Interviewer: The target is the Klebsiella pilus assembly protein PilZ, and the site spans several strands, neighboring loops and a little helix. The binder is a nanobody, with both chains numbered sequentially.

Target: MQVVQRRRDPRFRLRHEHDFYCRGRHKNGENYLFDIKDISDGGCALMTRTPNLKFLSHNALLKNAVLMLAEYGEITIDLVVKNVIVITLDDANEESESYYQISCQFKFRHLDDQRRIEKILLDLILEAKRKKRI

Starting nanobody: EVQLLESGGGLVQPGGSLRLSCAASGFPFKYAVMSWVRQAPGKGPEWVSAISGNSGFTDYADSVKGRFTISRDNSKNTLYLQMNSLRAEDTAVYYCAKTSFRKSVYPLYRGQGTLVTVSS

Predicted complex (target, then binder):
Amino acid sequence: MQVVQRRRDPRFRLRHEHDFYCRGRHKNGENYLFDIKDISDGGCALMTRTPNLKFLSHNALLKNAVLMLAEYGEITIDLVVKNVIVITLDDANEESESYYQISCQFKFRHLDDQRRIEKILLDLILEAKRKKRI
Amino acid sequence: EVQLLESGGGLVQPGGSLRLSCAASGFPFKYAVMSWVRQAPGKGPEWVSAISGNSGFTDYADSVKGRFTISRDNSKNTLYLQMNSLRAEDTAVYYCAKTSFRKSVYPLYRGQGTLVTVSS
């Protein structure tokens, strides 16, 4: 059973210091490595400059993706691509830059992985709240 | 705080080789995706290569594929770039960077750089 992300899945926005990534392999053998922009118990948003868009259509399945969650370890999971948008930044002294944001839903292989993500998310939320109150 | 210190640059003839090093501290190096970025005189920065924390993912700009090799030693908190078959167009300041694909082309953290000059 997959959780609907929009209403029940508060997103935790990751910062540079978190070092959360997603790696995997496309069907043609091409490897990918994406940054994780945010994470919830039902999905995540990924970022890259160099997507292979032919593998990222609506409802595309990224099988055996590996979430690399720093000190929390790794989770192998299937991702369902829901949306890909272009983000353009143009306020630097340099040229305009474009990034792709890939919105994904989790497709859990094991119930234990869902529970791991829920615990990690809670820990991230509580740690962020502790820093603000002090 | 994140600290990155590049070394190993210098003057080399075309066809020669150099190995760049980057000493890292102030963050859990073994989890970070690390990269090399270079900037030639009068040019914008150019991404060169990146490597994942466990070295299971590496990638290179087309201009350096087959000539440059990125590597890391997590026990020494050190990132490397082996540069072979150097060409004049490889002349640049090379920066070690803690990657930040969430930011523009410029990483949030980079070192001071090390100059590589390829010249007869």

How do they meet?

Designer: All structures and outcomes here are computed predictions, not measurements. The nanobody's Y31 rests on target A70 and E71, V33 on Y21 and L33, and F57 on N31, Y32 and L33. Its CDR3 reaches target residues including H16, D19, D35 and R49. This is our first baseline.

Interviewer: What does Y31V+S100K, in the nanobody's CDR1 and CDR3, do?

Designer: The predicted effect is strongly negative. Y31 lies against target A70 and E71, while S100 only grazes H16 and D35. The mutant cannot be placed reliably, and neither mutation can be blamed alone.

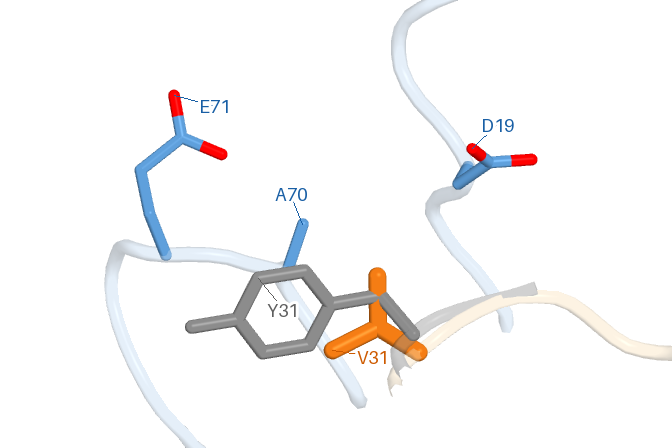
Y31V overlaid on the baseline pose near target D19, A70 and E71, with the old side chain gray, the new orange and target residues blue. Throughout, dashed lines are the polar contacts of just the one model drawn; the description keeps to bonds found in a majority of the models.

Interviewer: And S104Q, in CDR3?

Designer: Its predicted effect is also strongly negative. Serine skims target R49, L89 and E97, and glutamine yields no dependable pose. Room may be limited here.

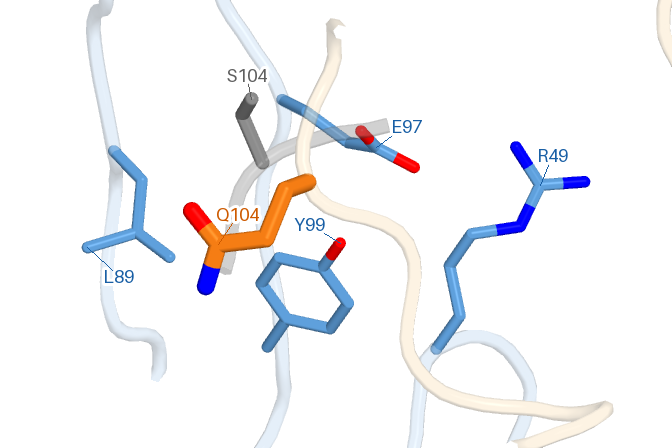
S104Q with target R49, L89, E97 and Y99.

Interviewer: What about R102A, in the same loop?

Designer: The predicted effect is positive, making this the baseline. Arginine hydrogen-bonds to the backbone of target R15. With alanine the pose shifts: it meets L33 and makes a backbone hydrogen bond to D35, while binder N54 bonds to target E74. A small side chain may let the loop settle closer.

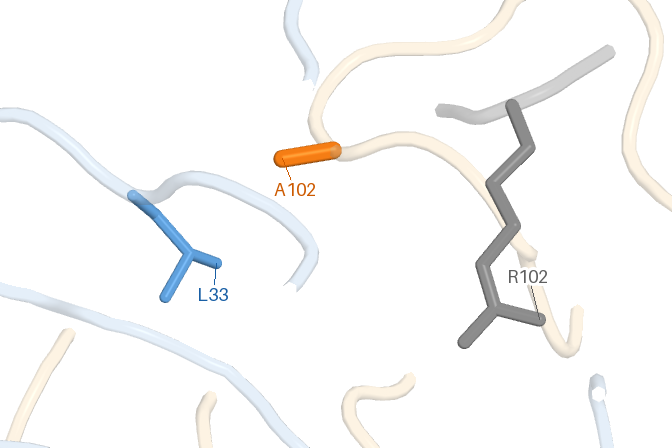
R102A beside target L33, with the old binder overlaid on the new pose.

Interviewer: How does F57H fare, in CDR2?

Designer: It has a large negative predicted effect. Phenylalanine covers target R23, N31, Y32 and L33, whereas the mutant's placement is uncertain. This patch probably prefers a larger, less polar ring than histidine's.

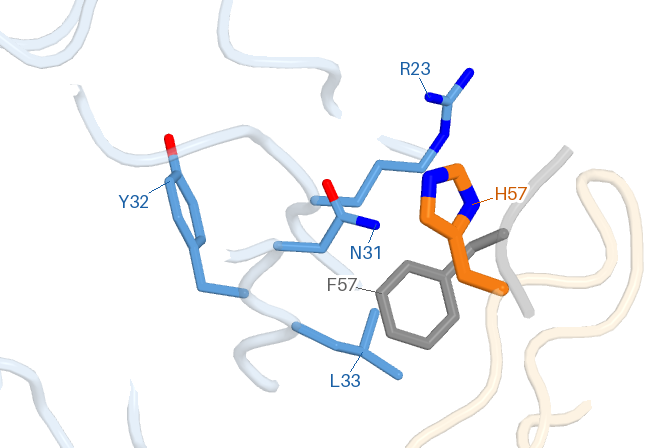
F57H with target R23, N31, Y32 and L33.

Interviewer: And N54D+G56V, also in CDR2?

Designer: Together their predicted effect is positive, and both join the baseline. Position 54 trades its hydrogen bond to target E74 for a salt bridge with R23 and contact with M68, despite E74's like charge nearby. V56 leans on R23, which glycine hardly reaches. Binder S52 and G53 also engage target Y21, while A102 leaves L33.

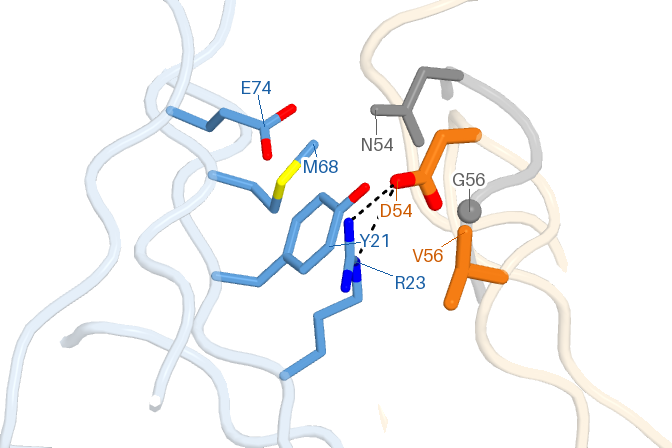
N54D+G56V with target Y21, R23, M68 and E74.

Interviewer: What happens with D54S?

Designer: The effect is predicted to be strongly negative. Serine holds no lasting contact, and binder S52 and G53 lose target Y21. Gains at binder F57, F101 and A102 do not compensate, suggesting that aspartate's bridge to R23 anchors CDR2.

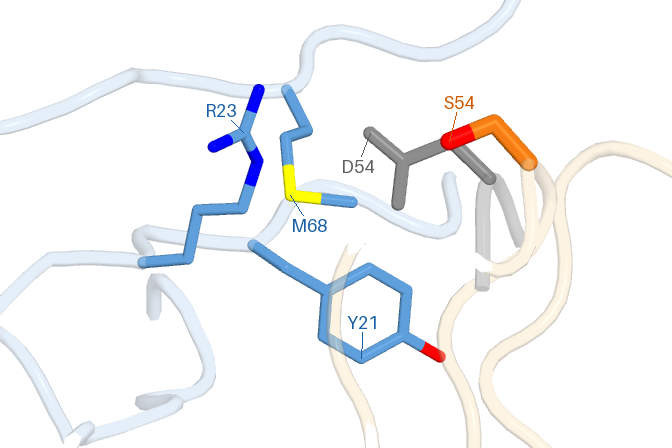
D54S with target Y21, R23 and M68.

Interviewer: And nearby S52K?

Designer: Strongly negative, in the prediction. Serine sits against target Y21, and lysine leaves no trustworthy pose. A long, charged side chain may not fit there.

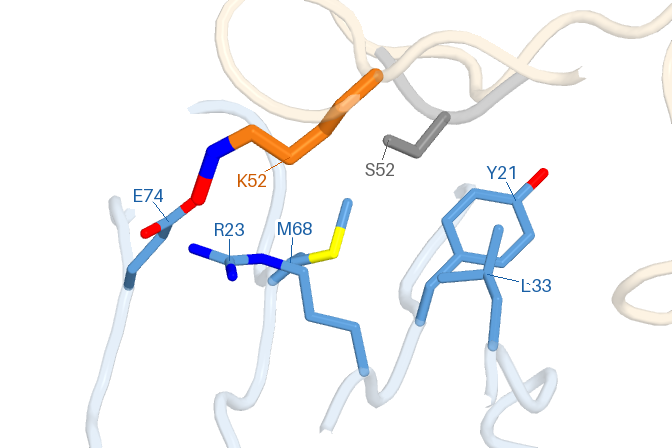
S52K with target Y21, R23, L33, M68 and E74.

Interviewer: What does A32K do in CDR1?

Designer: Its predicted effect is negative. Alanine just brushes target D19, while lysine presses against it and hydrogen-bonds to the E17 backbone. These added contacts do not explain the decline.

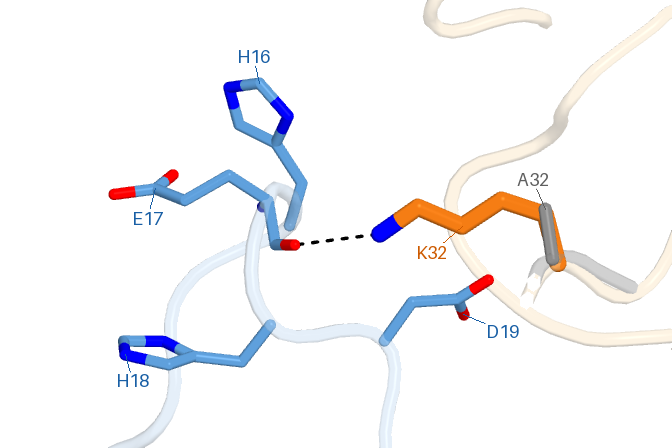
A32K with target H16, E17, H18 and D19.

Interviewer: Back in CDR2, what about G53F?

Designer: A large negative effect is predicted. Phenylalanine reaches target M68, but glycine's backbone hydrogen bond to Y21 disappears. Binder S52 also loses Y21, and Y109 loses H16. The bulky ring probably displaces the loop.

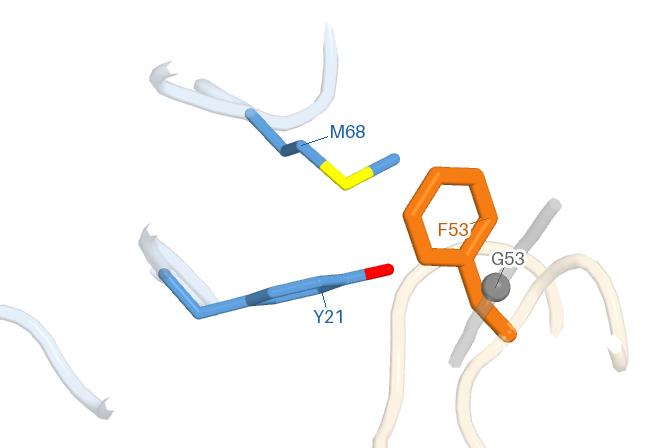
G53F with target Y21 and M68.

Interviewer: And K98R, in CDR3?

Designer: The predicted effect is about neutral, so the baseline keeps lysine. Both form a salt bridge with target D19. Arginine drops the hydrogen bond to the H16 backbone, while binder F101 gains a backbone bond to target D35. The shared positive charge may be what matters.

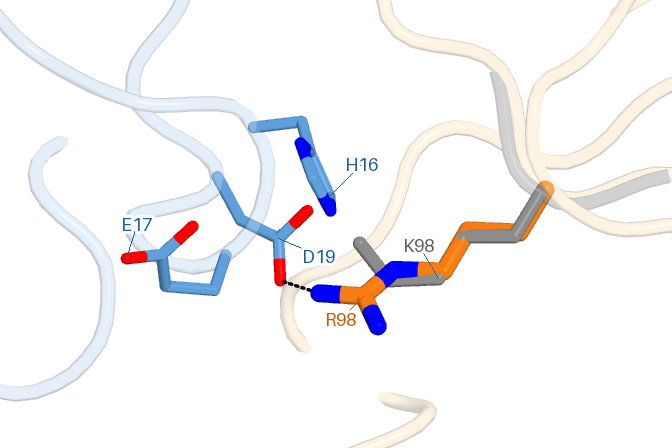
K98R with target H16, E17 and D19.

Interviewer: Further along that loop, how does V105P fare?

Designer: It enters the baseline with a positive predicted effect. Valine grazes target R49, and proline grazes R49 and E97, so contacts explain little. Proline may stiffen CDR3 in a suitable shape.

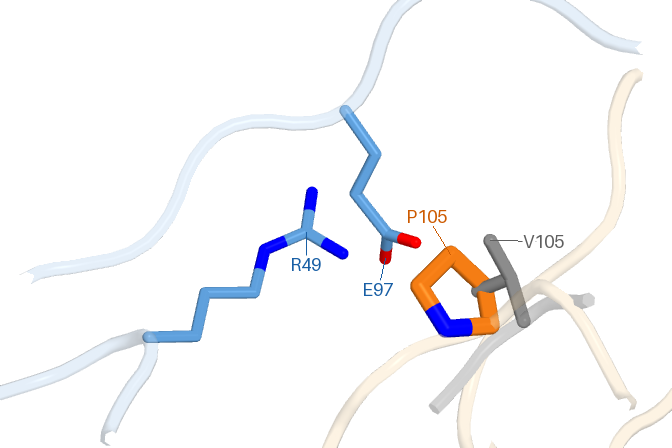
V105P with target R49 and E97.

Interviewer: What about V56D, in CDR2?

Designer: Here the predicted effect is negative. Aspartate keeps valine's contact with target R23 and even adds a salt bridge. With binder D54 already paired to that arginine, a second acid may cost more in repulsion and lost hydration than it returns.

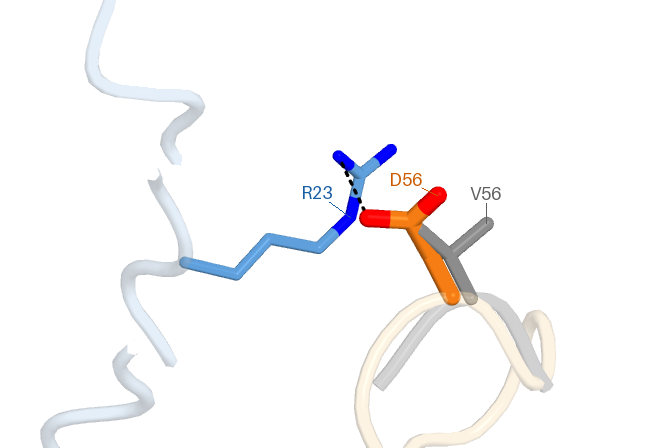
V56D with target R23.

Interviewer: And Y31I+S52V, across CDR1 and CDR2?

Designer: The pair's predicted effect is strongly negative. Isoleucine retains target A70 and E71, but position 52 moves from Y21 to M68 as the pose shifts. Binder V33 loses L33, G53 loses Y21 and D54 loses its R23 bridge, although T99 gains Y21 and A102 gains L33. Disturbed CDR2 packing is a plausible cause, but neither mutation is isolated.

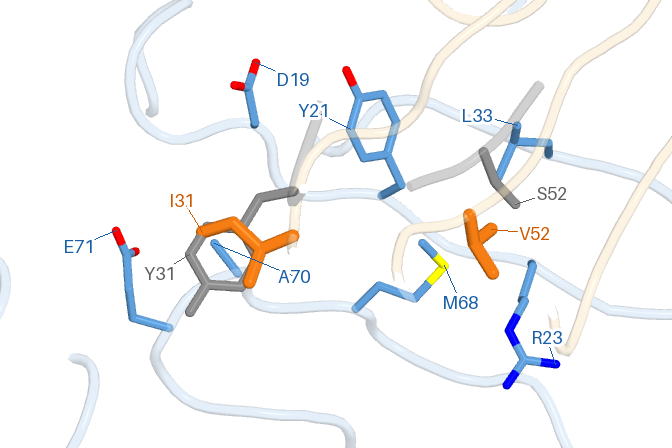
Y31I+S52V with target D19, Y21, R23, L33, M68, A70 and E71.

Interviewer: What does A102R+S104R do in CDR3?

Designer: The prediction is a negative effect. Position 102 exchanges its backbone bond to target D35 for bonds to the L14, R15 and I36 backbones and contact with M47. Position 104 swaps a hydrogen bond to E97 for a salt bridge with D91. The pose shifts, separating binder K103 from target T50 and Y106 from E97. Like the single mutants, this suggests small residues suit both positions.

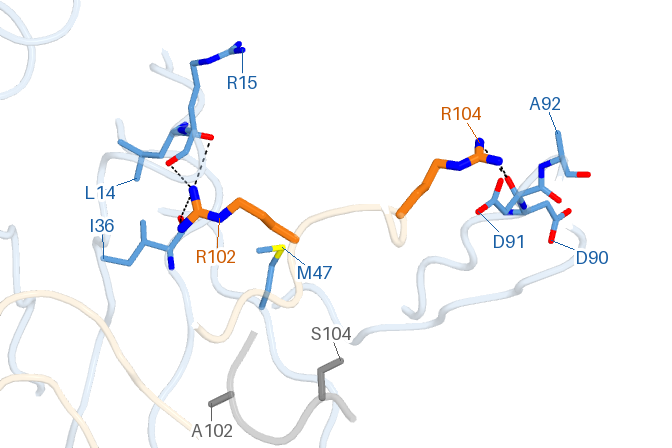
A102R+S104R near target L14, R15, I36, M47 and D91, with the old binder overlaid on the new pose.

Interviewer: And D54E+F57M, in CDR2?

Designer: Their predicted effect is strongly negative. Glutamate keeps the charge but loses the bridge to target R23. Methionine touches R23, N31 and L33 but misses Y32. Binder S52 and G53 release Y21, and F101 releases D35. Acid length, ring shape or both may matter.

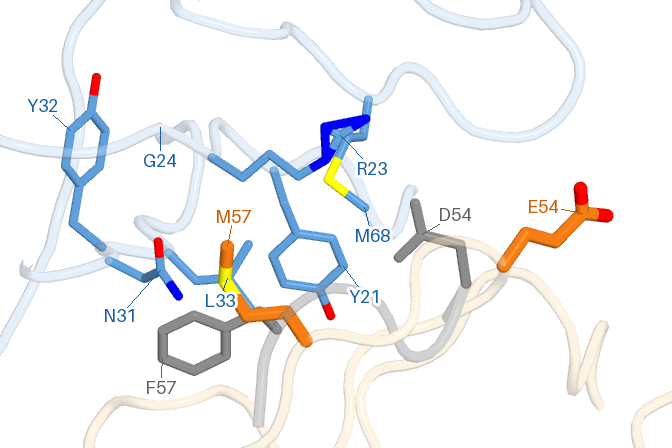
D54E+F57M with target Y21, R23, N31, Y32, L33 and M68.

Interviewer: Which design comes out best?

Designer: The one carrying N54D+G56V+R102A+V105P, predicted to be far better than the start, with a confidently modeled interface.

Its sequence: EVQLLESGGGLVQPGGSLRLSCAASGFPFKYAVMSWVRQAPGKGPEWVSAISGDSVFTDYADSVKGRFTISRDNSKNTLYLQMNSLRAEDTAVYYCAKTSFAKSPYPLYRGQGTLVTVSS

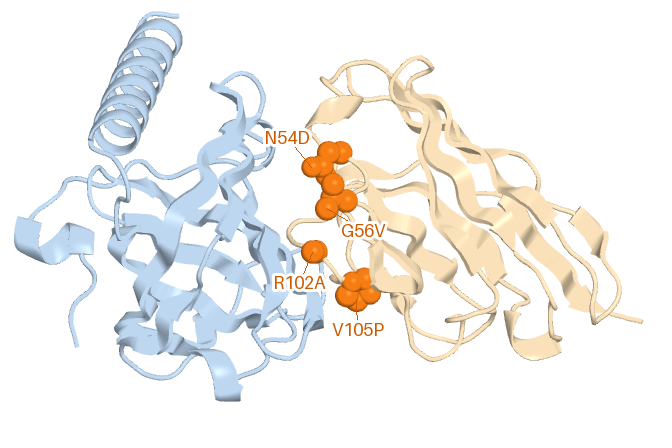
The final complex, with the target pale blue, the binder pale orange and side chains that differ from the start as orange spheres.

Interviewer: So what does this target want from a binder?

Designer: The predictions favor a closely fitted CDR2: small S52 and G53 against target Y21, aspartate at 54 and nonpolar valine at 56 against R23, and phenylalanine at 57 over N31, Y32 and L33. In CDR1, the favored design keeps aromatic Y31 on target A70 and E71, a small A32, and V33 on Y21 and L33.

In CDR3, they favor a positive charge at 98 for target D19, alanine at 102 beside D35, serine at 104 for E97, and proline at 105. Binder F101 spreads across target D35, M47, R49, E97 and Y99, while L108 and Y109 cover H16, though no mutant tests these. The predictions argue against enlarging binder positions 32, 52, 53, 102 or 104, adding a second acid at 56, or giving up the D54 salt bridge.